# Designing a minibinder against a DUF1795 protein

The target is a DUF1795 domain-containing protein from Acetobacteraceae.

Target sequence: MTYRIPGFSLDLPEGTQDHSVLAFTLTPDEGQVFSIVVTRSPLPDGSGLTDYVSEAITTRETNGEGYALSWKKPYLHEGVEGFITAGTLESADSRADERRLYLLAGKTVLVMAALAQGMFTQSQLDALNGFIKGFHPDKTGENV

Starting binder: NYYNAIRHYFGEFPTKEEAKNVALLAIPYYRPRLGKGRKLVVRVYEEGGKWYVEVWEVDEDDED

Here is the predicted structure of the unmutated complex.
Amino acid sequence: MTYRIPGFSLDLPEGTQDHSVLAFTLTPDEGQVFSIVVTRSPLPDGSGLTDYVSEAITTRETNGEGYALSWKKPYLHEGVEGFITAGTLESADSRADERRLYLLAGKTVLVMAALAQGMFTQSQLDALNGFIKGFHPDKTGENV
Amino acid sequence: NYYNAIRHYFGEFPTKEEAKNVALLAIPYYRPRLGKGRKLVVRVYEEGGKWYVEVWEVDEDDED
Repeated sequence: MTYRIPGFSLDLPEGTQDHSVLAFTLTPDEGQVFSIVVTRSPLPDGSGLTDYVSEAITTRETNGEGYALSWKKPYLHEGVEGFITAGTLESADSRADERRLYLLAGKTVLVMAALAQGMFTQSQLDALNGFIKGFHPDKTGENV
Repeated sequence: NYYNAIRHYFGEFPTKEEAKNVALLAIPYYRPRLGKGRKLVVRVYEEGGKWYVEVWEVDEDDED
């Protein structure tokens, strides 16, 4: 498969697993910059996206990282099935607000995770929404 | 010292908070992929006025 990044492309051998992680810093119109990380994971055979997201939430709430789910809702993004979750990460000295968008493209779960210190401001949410609107999954229905 | 380490390097950031946040967002991706007897170690450090973050997979018995 061909993997494209700015300035070059890679012809990957068949069977290559893509473990890349993309990190971005977003600048809202006002206030603090915040981070987005994009990952991809295979959907386990026999599992659906709903089960994948539920298990991810359960694992995070029980693994000691201080995560608590605030809400989860279905999301349709350019014809691609998904979920958005909101949650918090708390420690003794800090609190962060998190959003995760899970999108199912073929057998691949794309995860777009955003984190802001304290709570997301509206300006930060506007920037996050702009990033999501600019994110275009493959519409042909081919595997990633 | 880590002899069986896998290091995930995320580049450089202008602030500590940006570097830390990238690690926090990435941990849920790496944690379920850990091999048995392994742990994640997050390293955030400053060098030359820039901030760096790494997520390391290491043996549970290794010292920091």

All structures and binding outcomes here are computed predictions, not measurements.

## The binder helix and its surroundings

Problem 1. Binder Tyr30, in the helix, only grazes target Val21. How does the substitution p.Tyr30Ile fare?

Solution. It scores below the starting design, which remains the current lead. The model cannot place the binder with confidence. So light a contact hardly explains this, though the ring may support the binder's own fold.

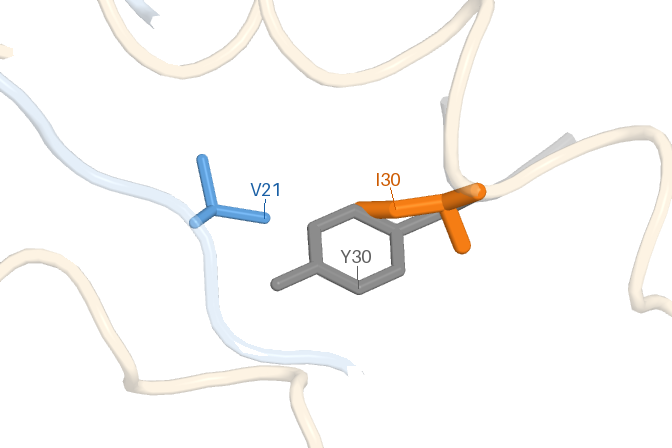
The p.Tyr30Ile site, with the old side chain gray, the new one orange and target Val21 blue. Each close-up shows one of several predicted models, with close polar atoms joined by dashes; the discussion ignores those that don't recur across predictions.

Problem 2. Binder Thr15 lies in a loop, without stable target contact. What does p.Thr15Ser do?

Solution. It scores level with the current lead and is not kept. Serine makes no lasting contact either, and binder Arg31 loses its packing against target Asn63, apparently at little cost.

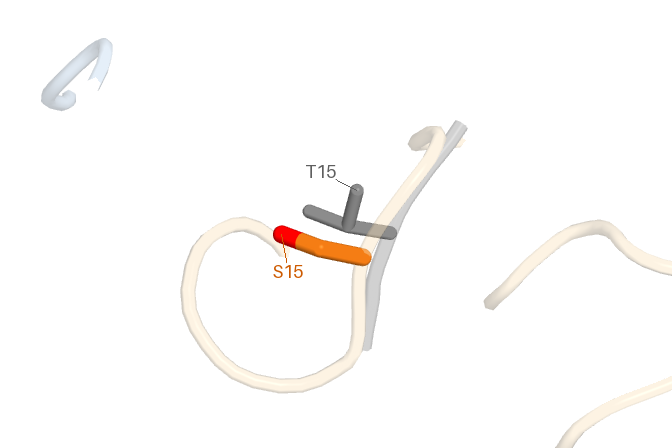
Close-up of p.Thr15Ser.

Problem 3. Tyr29, in the binder helix, rests against target Val21 and Thr39. What follows from p.Tyr29Ile?

Solution. The variant is inferior by the score and is dropped. No reliable complex emerges, perhaps because short, branched isoleucine cannot span the surface that the aromatic ring covers.

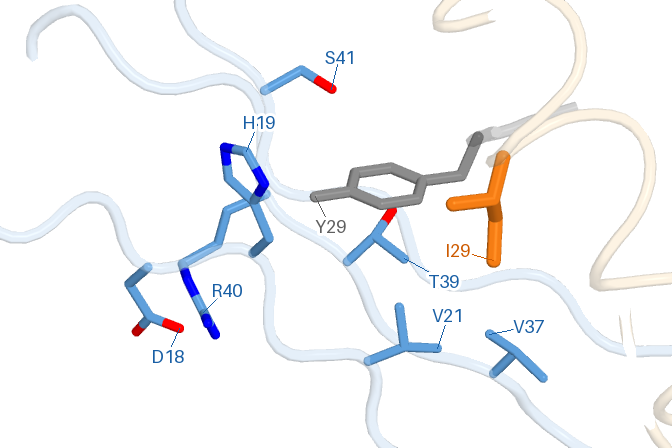
The p.Tyr29Ile site with nearby target residues, including Val21, Val37 and Thr39.

Problem 4. Binder Glu18, early in the helix, hydrogen-bonds to target Thr25 and lies against target Val33. How does p.Glu18Gln compare?

Solution. The score is about the same, and the current lead stays. Glutamine keeps the Val33 contact but loses the hydrogen bond, suggesting that neither this bond nor the charge is essential.

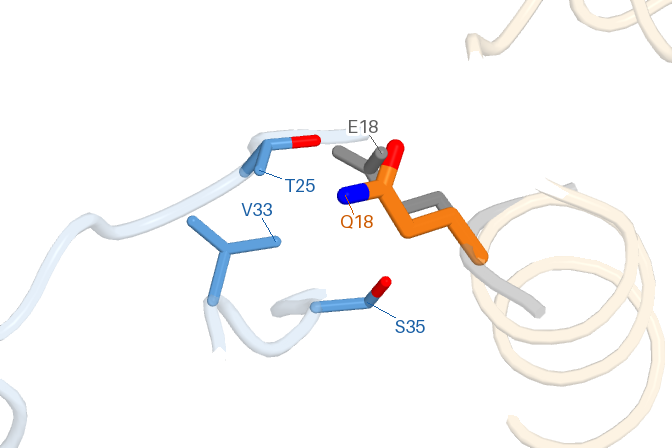
The p.Glu18Gln site with target Thr25, Val33 and Ser35.

## The first strand and the loops

Problem 5. His8, in the binder's first strand, has no persistent target contact. What happens with p.His8Leu?

Solution. This design is more likely to bind, by the model, and becomes the current lead. Leu8 does not engage the target either, but binder Tyr9 replaces Phe10 against target Val21, while binder Phe13 and Glu17 meet target Ala23 and Gln117, respectively. Leucine may act indirectly, changing how the strand sits.

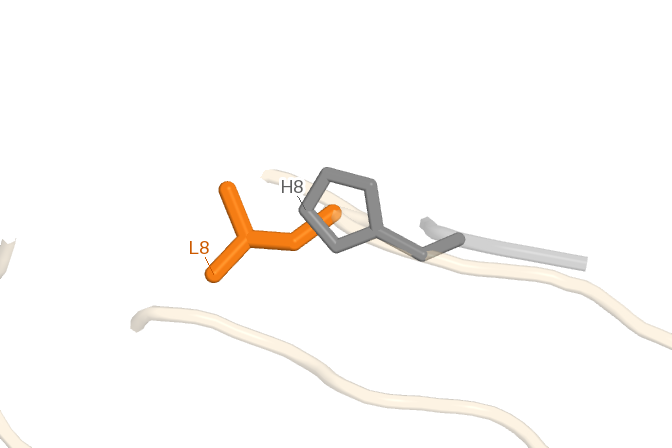
Close-up of p.His8Leu.

Problem 6. Binder Phe10, on the same strand, now lacks a regular target partner. What is the effect of p.Phe10Leu?

Solution. It scores below the current lead and is discarded. Leu10 brushes target Val21 while binder Tyr9 loses its packing there, so the phenylalanine may help position its neighbour.

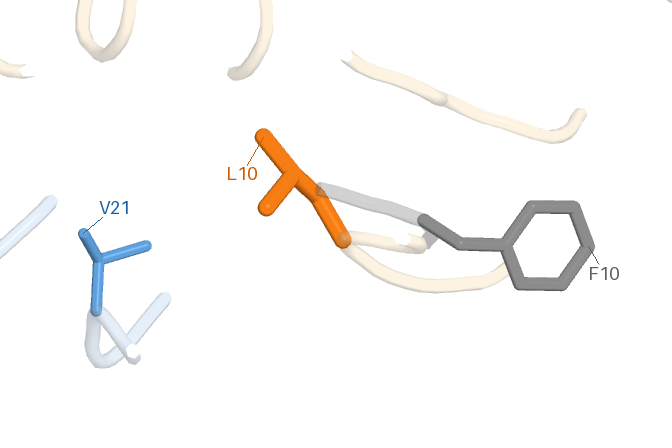
The p.Phe10Leu site with target Val21.

Problem 7. Binder loop residues Gly48 and Asp62 make no lasting target contact. How does p.Gly48Asp/p.Asp62Glu fare?

Solution. The score is essentially unchanged, and neither substitution is kept. Both acidic side chains stay off the interface, presumably in solvent.

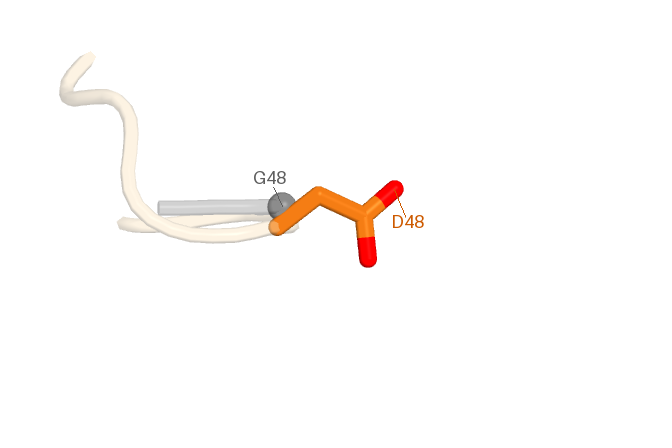
Close-up of p.Gly48Asp.

## The helix face and the target strands

Problem 8. In the binder helix, Leu24 touches target Leu115. Binder Leu25 nestles among target Ser35, Ile36, Val37, Glu98, Ala113, Ala114 and Leu115, its backbone hydrogen-bonded to target Arg100. Binder Tyr30 now leans on target Val21, and binder Arg33 hydrogen-bonds to target Ser41. What does p.Leu24Phe/p.Leu25Ile/p.Tyr30Phe/p.Arg33Lys do?

Solution. It scores far below the current lead and is dropped. The binder's placement becomes uncertain. Isoleucine branches nearer the backbone than leucine and may fit poorly at position 25, but this step cannot single out any substitution.

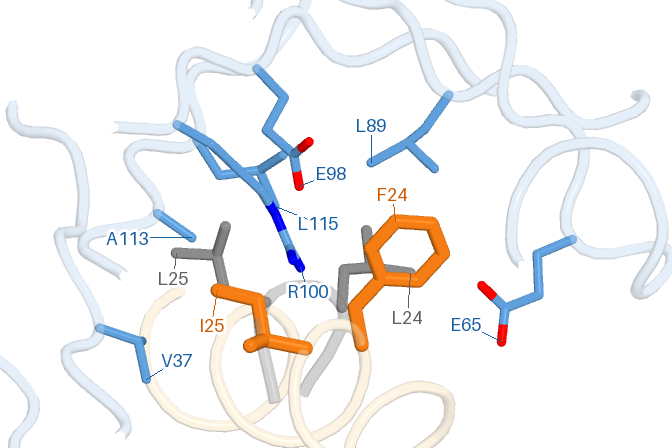
The p.Leu24Phe/p.Leu25Ile sites with target residues including Val37, Arg100, Ala113 and Leu115.

Problem 9. Glu17, in the binder helix, lies against target Gln117, while the binder's terminal Asp64 has no stable contact. How does p.Glu17Val/p.Asp64Asn compare?

Solution. The pair is superior by the score, and both are carried forward. Val17 only skims Gln117, while binder Lys20 gains a hydrogen bond to target Ser94. Removing a nearby negative charge may free that lysine, although the two substitutions are not tested separately.

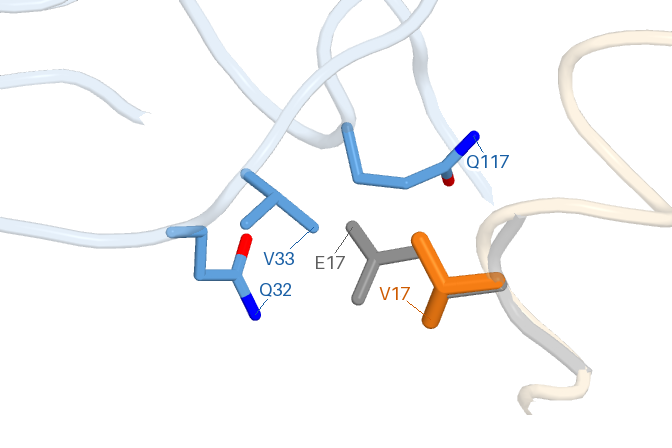
The p.Glu17Val site with target Gln32, Val33 and Gln117.

Problem 10. Asn21, in the binder helix, hydrogen-bonds to target Ser35 and Gln117 and sits against target Ser35 and Leu115. What follows from p.Asn21Met?

Solution. The variant is far less likely to bind, by the model, so asparagine stays. No dependable binding arrangement is found. Methionine is longer and lacks the amide's hydrogen-bonding groups, which probably makes it a poor match for this partly polar site.

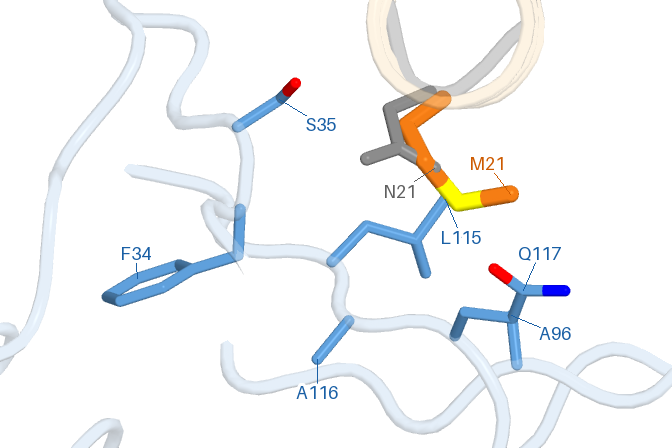
The p.Asn21Met site with target residues including Ser35, Leu115 and Gln117.

Problem 11. Binder Tyr9 now grazes target Ala23. Along the binder helix, Glu18 touches and hydrogen-bonds to target Thr25, Pro28 meets target Arg60 and Arg100, and Tyr29 covers target Val21 and Thr39. What happens with p.Tyr9Arg/p.Glu18Ser/p.Pro28Val/p.Tyr29His?

Solution. The combination is far inferior by the score and is set aside. The model finds no convincing docked position. Losing Tyr29 may contribute, as in step 3, but any of the four substitutions could be responsible.

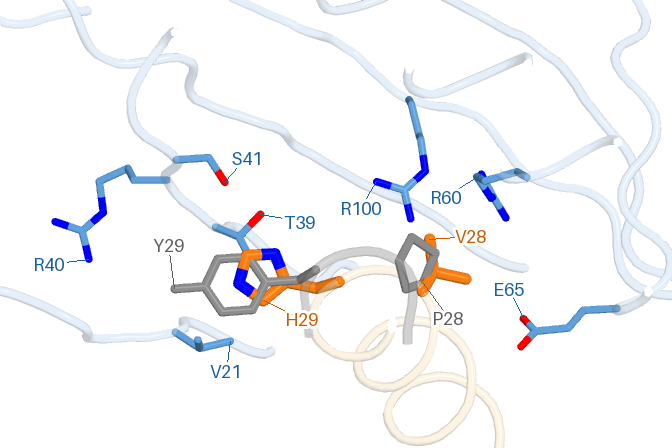
The p.Pro28Val/p.Tyr29His sites with target residues including Val21, Thr39, Arg60 and Arg100.

Problem 12. Ala26, in the binder helix, has no consistent target contact. What is the effect of p.Ala26Ile?

Solution. It scores above the current lead and replaces it. Ile26 reaches target Val37, which binder Leu25 also touches. The larger side chain probably fills spare room and extends the hydrophobic patch.

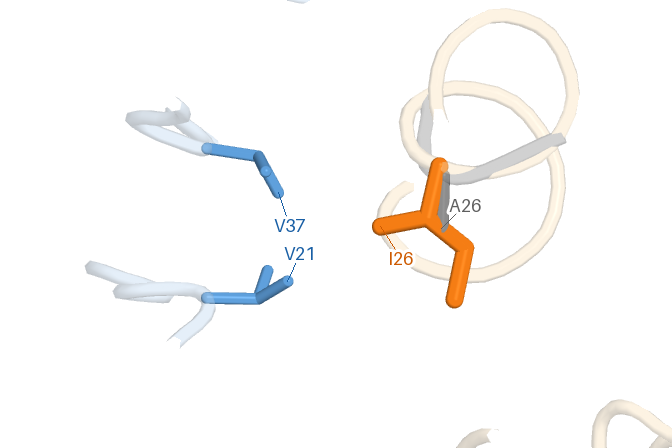
The p.Ala26Ile site with target Val21 and Val37.

## The framework around the interface

Problem 13. Glu12, in the binder's first strand, has no regular target partner. How does p.Glu12Pro fare?

Solution. It is inferior by the score and is not kept. Pro12 stays off the interface, while binder Phe10 and Glu18 gain contacts with target Val21 and Val33, respectively. Proline lacks a backbone amide hydrogen and may distort the strand, outweighing any added packing.

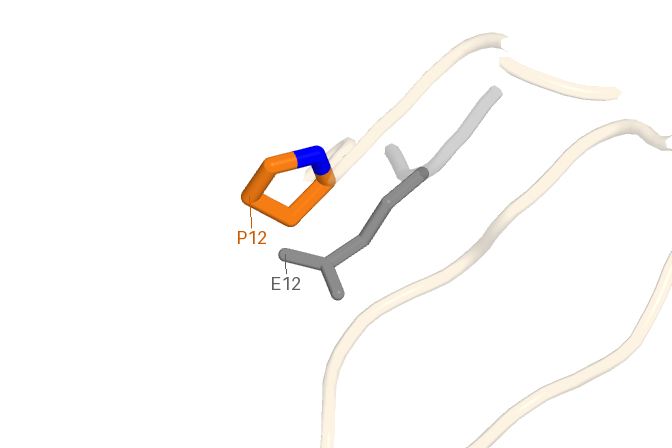
Close-up of p.Glu12Pro.

Problem 14. Glu60 sits in the binder's tail, without lasting target contact. What does the charge reversal p.Glu60Lys do?

Solution. The variant is about as likely to bind, by the model, and the current lead stands. Lys60 finds no partner, which may explain the tolerance. Binder Phe13 picks up contact with target Ala23, without evident benefit.

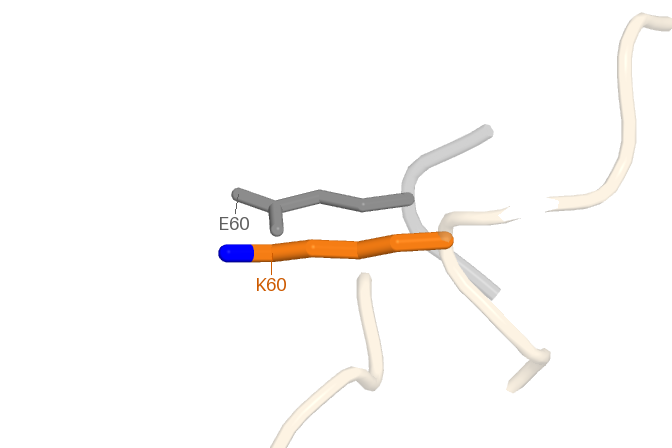
Close-up of p.Glu60Lys.

Problem 15. Binder Ala5 and Pro14 lie in loops, Ile6 in the first strand and Ala23 in the helix, all without stable target contact. How does p.Ala5Gly/p.Ile6Thr/p.Pro14Lys/p.Ala23Gly compare?

Solution. It is superior by the score, and all four substitutions enter the current lead. None of the new residues engages the target consistently, so the contacts leave the gain unexplained.

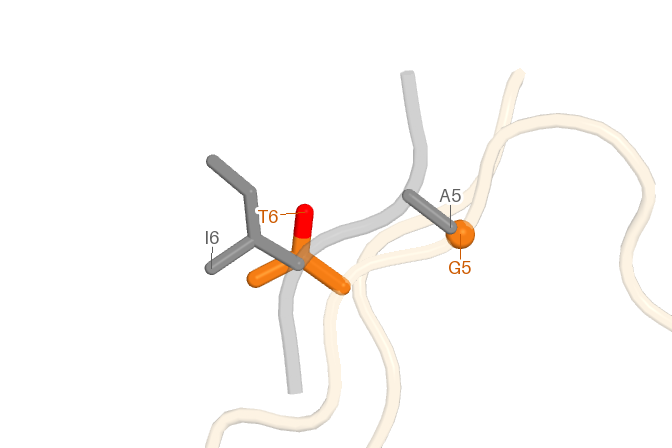
Close-up of p.Ala5Gly/p.Ile6Thr.

Problem 16. Val55, in the binder's third strand, makes no persistent target contact. What follows from p.Val55Ala?

Solution. It scores far below the current lead, so valine stays. Ala55 also lacks a target partner, but binder Tyr9 leaves target Val21, binder Phe10 meets target Val21 and Ala23, and binder Glu18 meets target Val33. The smaller side chain may leave a cavity in the binder's core and shift the binding surface.

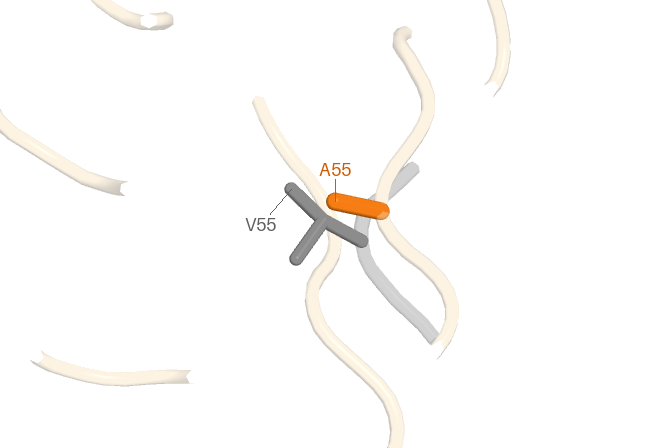
Close-up of p.Val55Ala.

Problem 17. Lys16, at the start of the binder helix, has no lasting target contact. What happens with p.Lys16Arg?

Solution. It scores roughly level with the current lead and is not adopted. Arginine keeps the positive charge and adds no contact, which probably explains the tie.

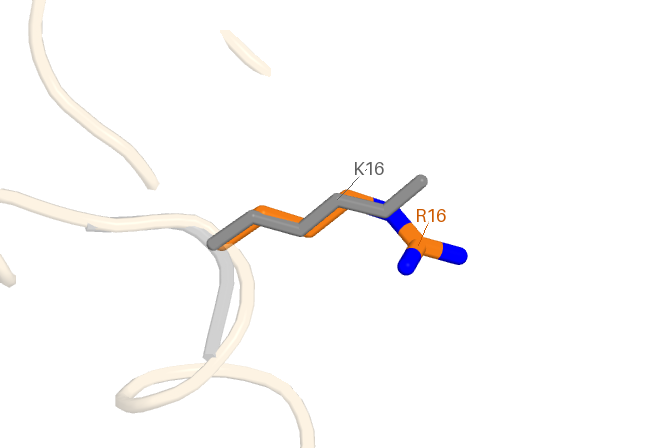
Close-up of p.Lys16Arg.

Problem 18. Binder Glu12 and Val41, in the first and second strands, have no stable target contacts. How does p.Glu12Pro/p.Val41Ile fare?

Solution. The pair is less likely to bind, by the model, and is dropped. Neither new residue engages the target. Binder Phe10 replaces Tyr9 on target Val21, binder Glu18 touches target Val33, and binder Arg31 hydrogen-bonds to target Asn63. Step 13 makes proline a plausible cause, while the effect of Ile41 remains unknown.

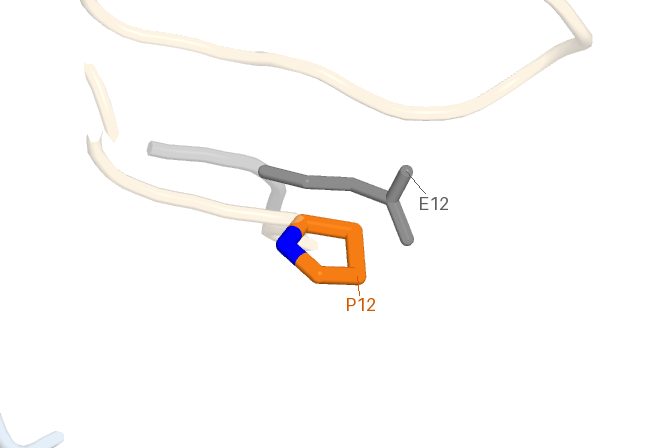
Close-up of p.Glu12Pro.

## The whole interface

The best design comes from step 15 and scores far above the start. It carries p.Ala5Gly/p.Ile6Thr/p.His8Leu/p.Pro14Lys/p.Glu17Val/p.Ala23Gly/p.Ala26Ile/p.Asp64Asn.

Final binder: NYYNGTRLYFGEFKTKVEAKNVGLLIIPYYRPRLGKGRKLVVRVYEEGGKWYVEVWEVDEDDEN

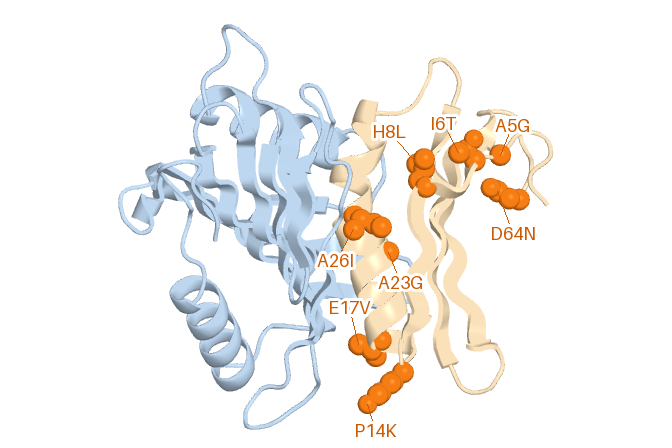
The final complex, with the target pale blue, the binder pale orange and side chains that differ from the start as orange spheres.

The predictions favor a helix that lays a hydrophobic face across the target's strands. Binder Leu25 sits at its centre, and together with Val22, Leu24 and Ile26 covers target Ala23, Val37, Ala113 and Leu115. Single substitutions support a larger aliphatic side chain at position 26, a compact hydrogen-bonding asparagine at 21, and tyrosine over isoleucine at 29 and 30.

Around that patch, binder Glu18, Lys20 and Arg33 form modelled hydrogen bonds to target Thr25, Ser94 and Ser41, respectively, although position 18 also tolerates glutamine. Binder Pro28 rests against target Arg60 and Arg100, and binder Arg31 forms a salt bridge with target Glu65, but neither is tested alone.

Beyond the helix, the predictions favor keeping binder Leu8, Phe10 and Val55, with Tyr9 against target Val21. They disfavor methionine at binder position 21, proline at 12, alanine at 55, and both of the four-substitution combinations tried on the contact face.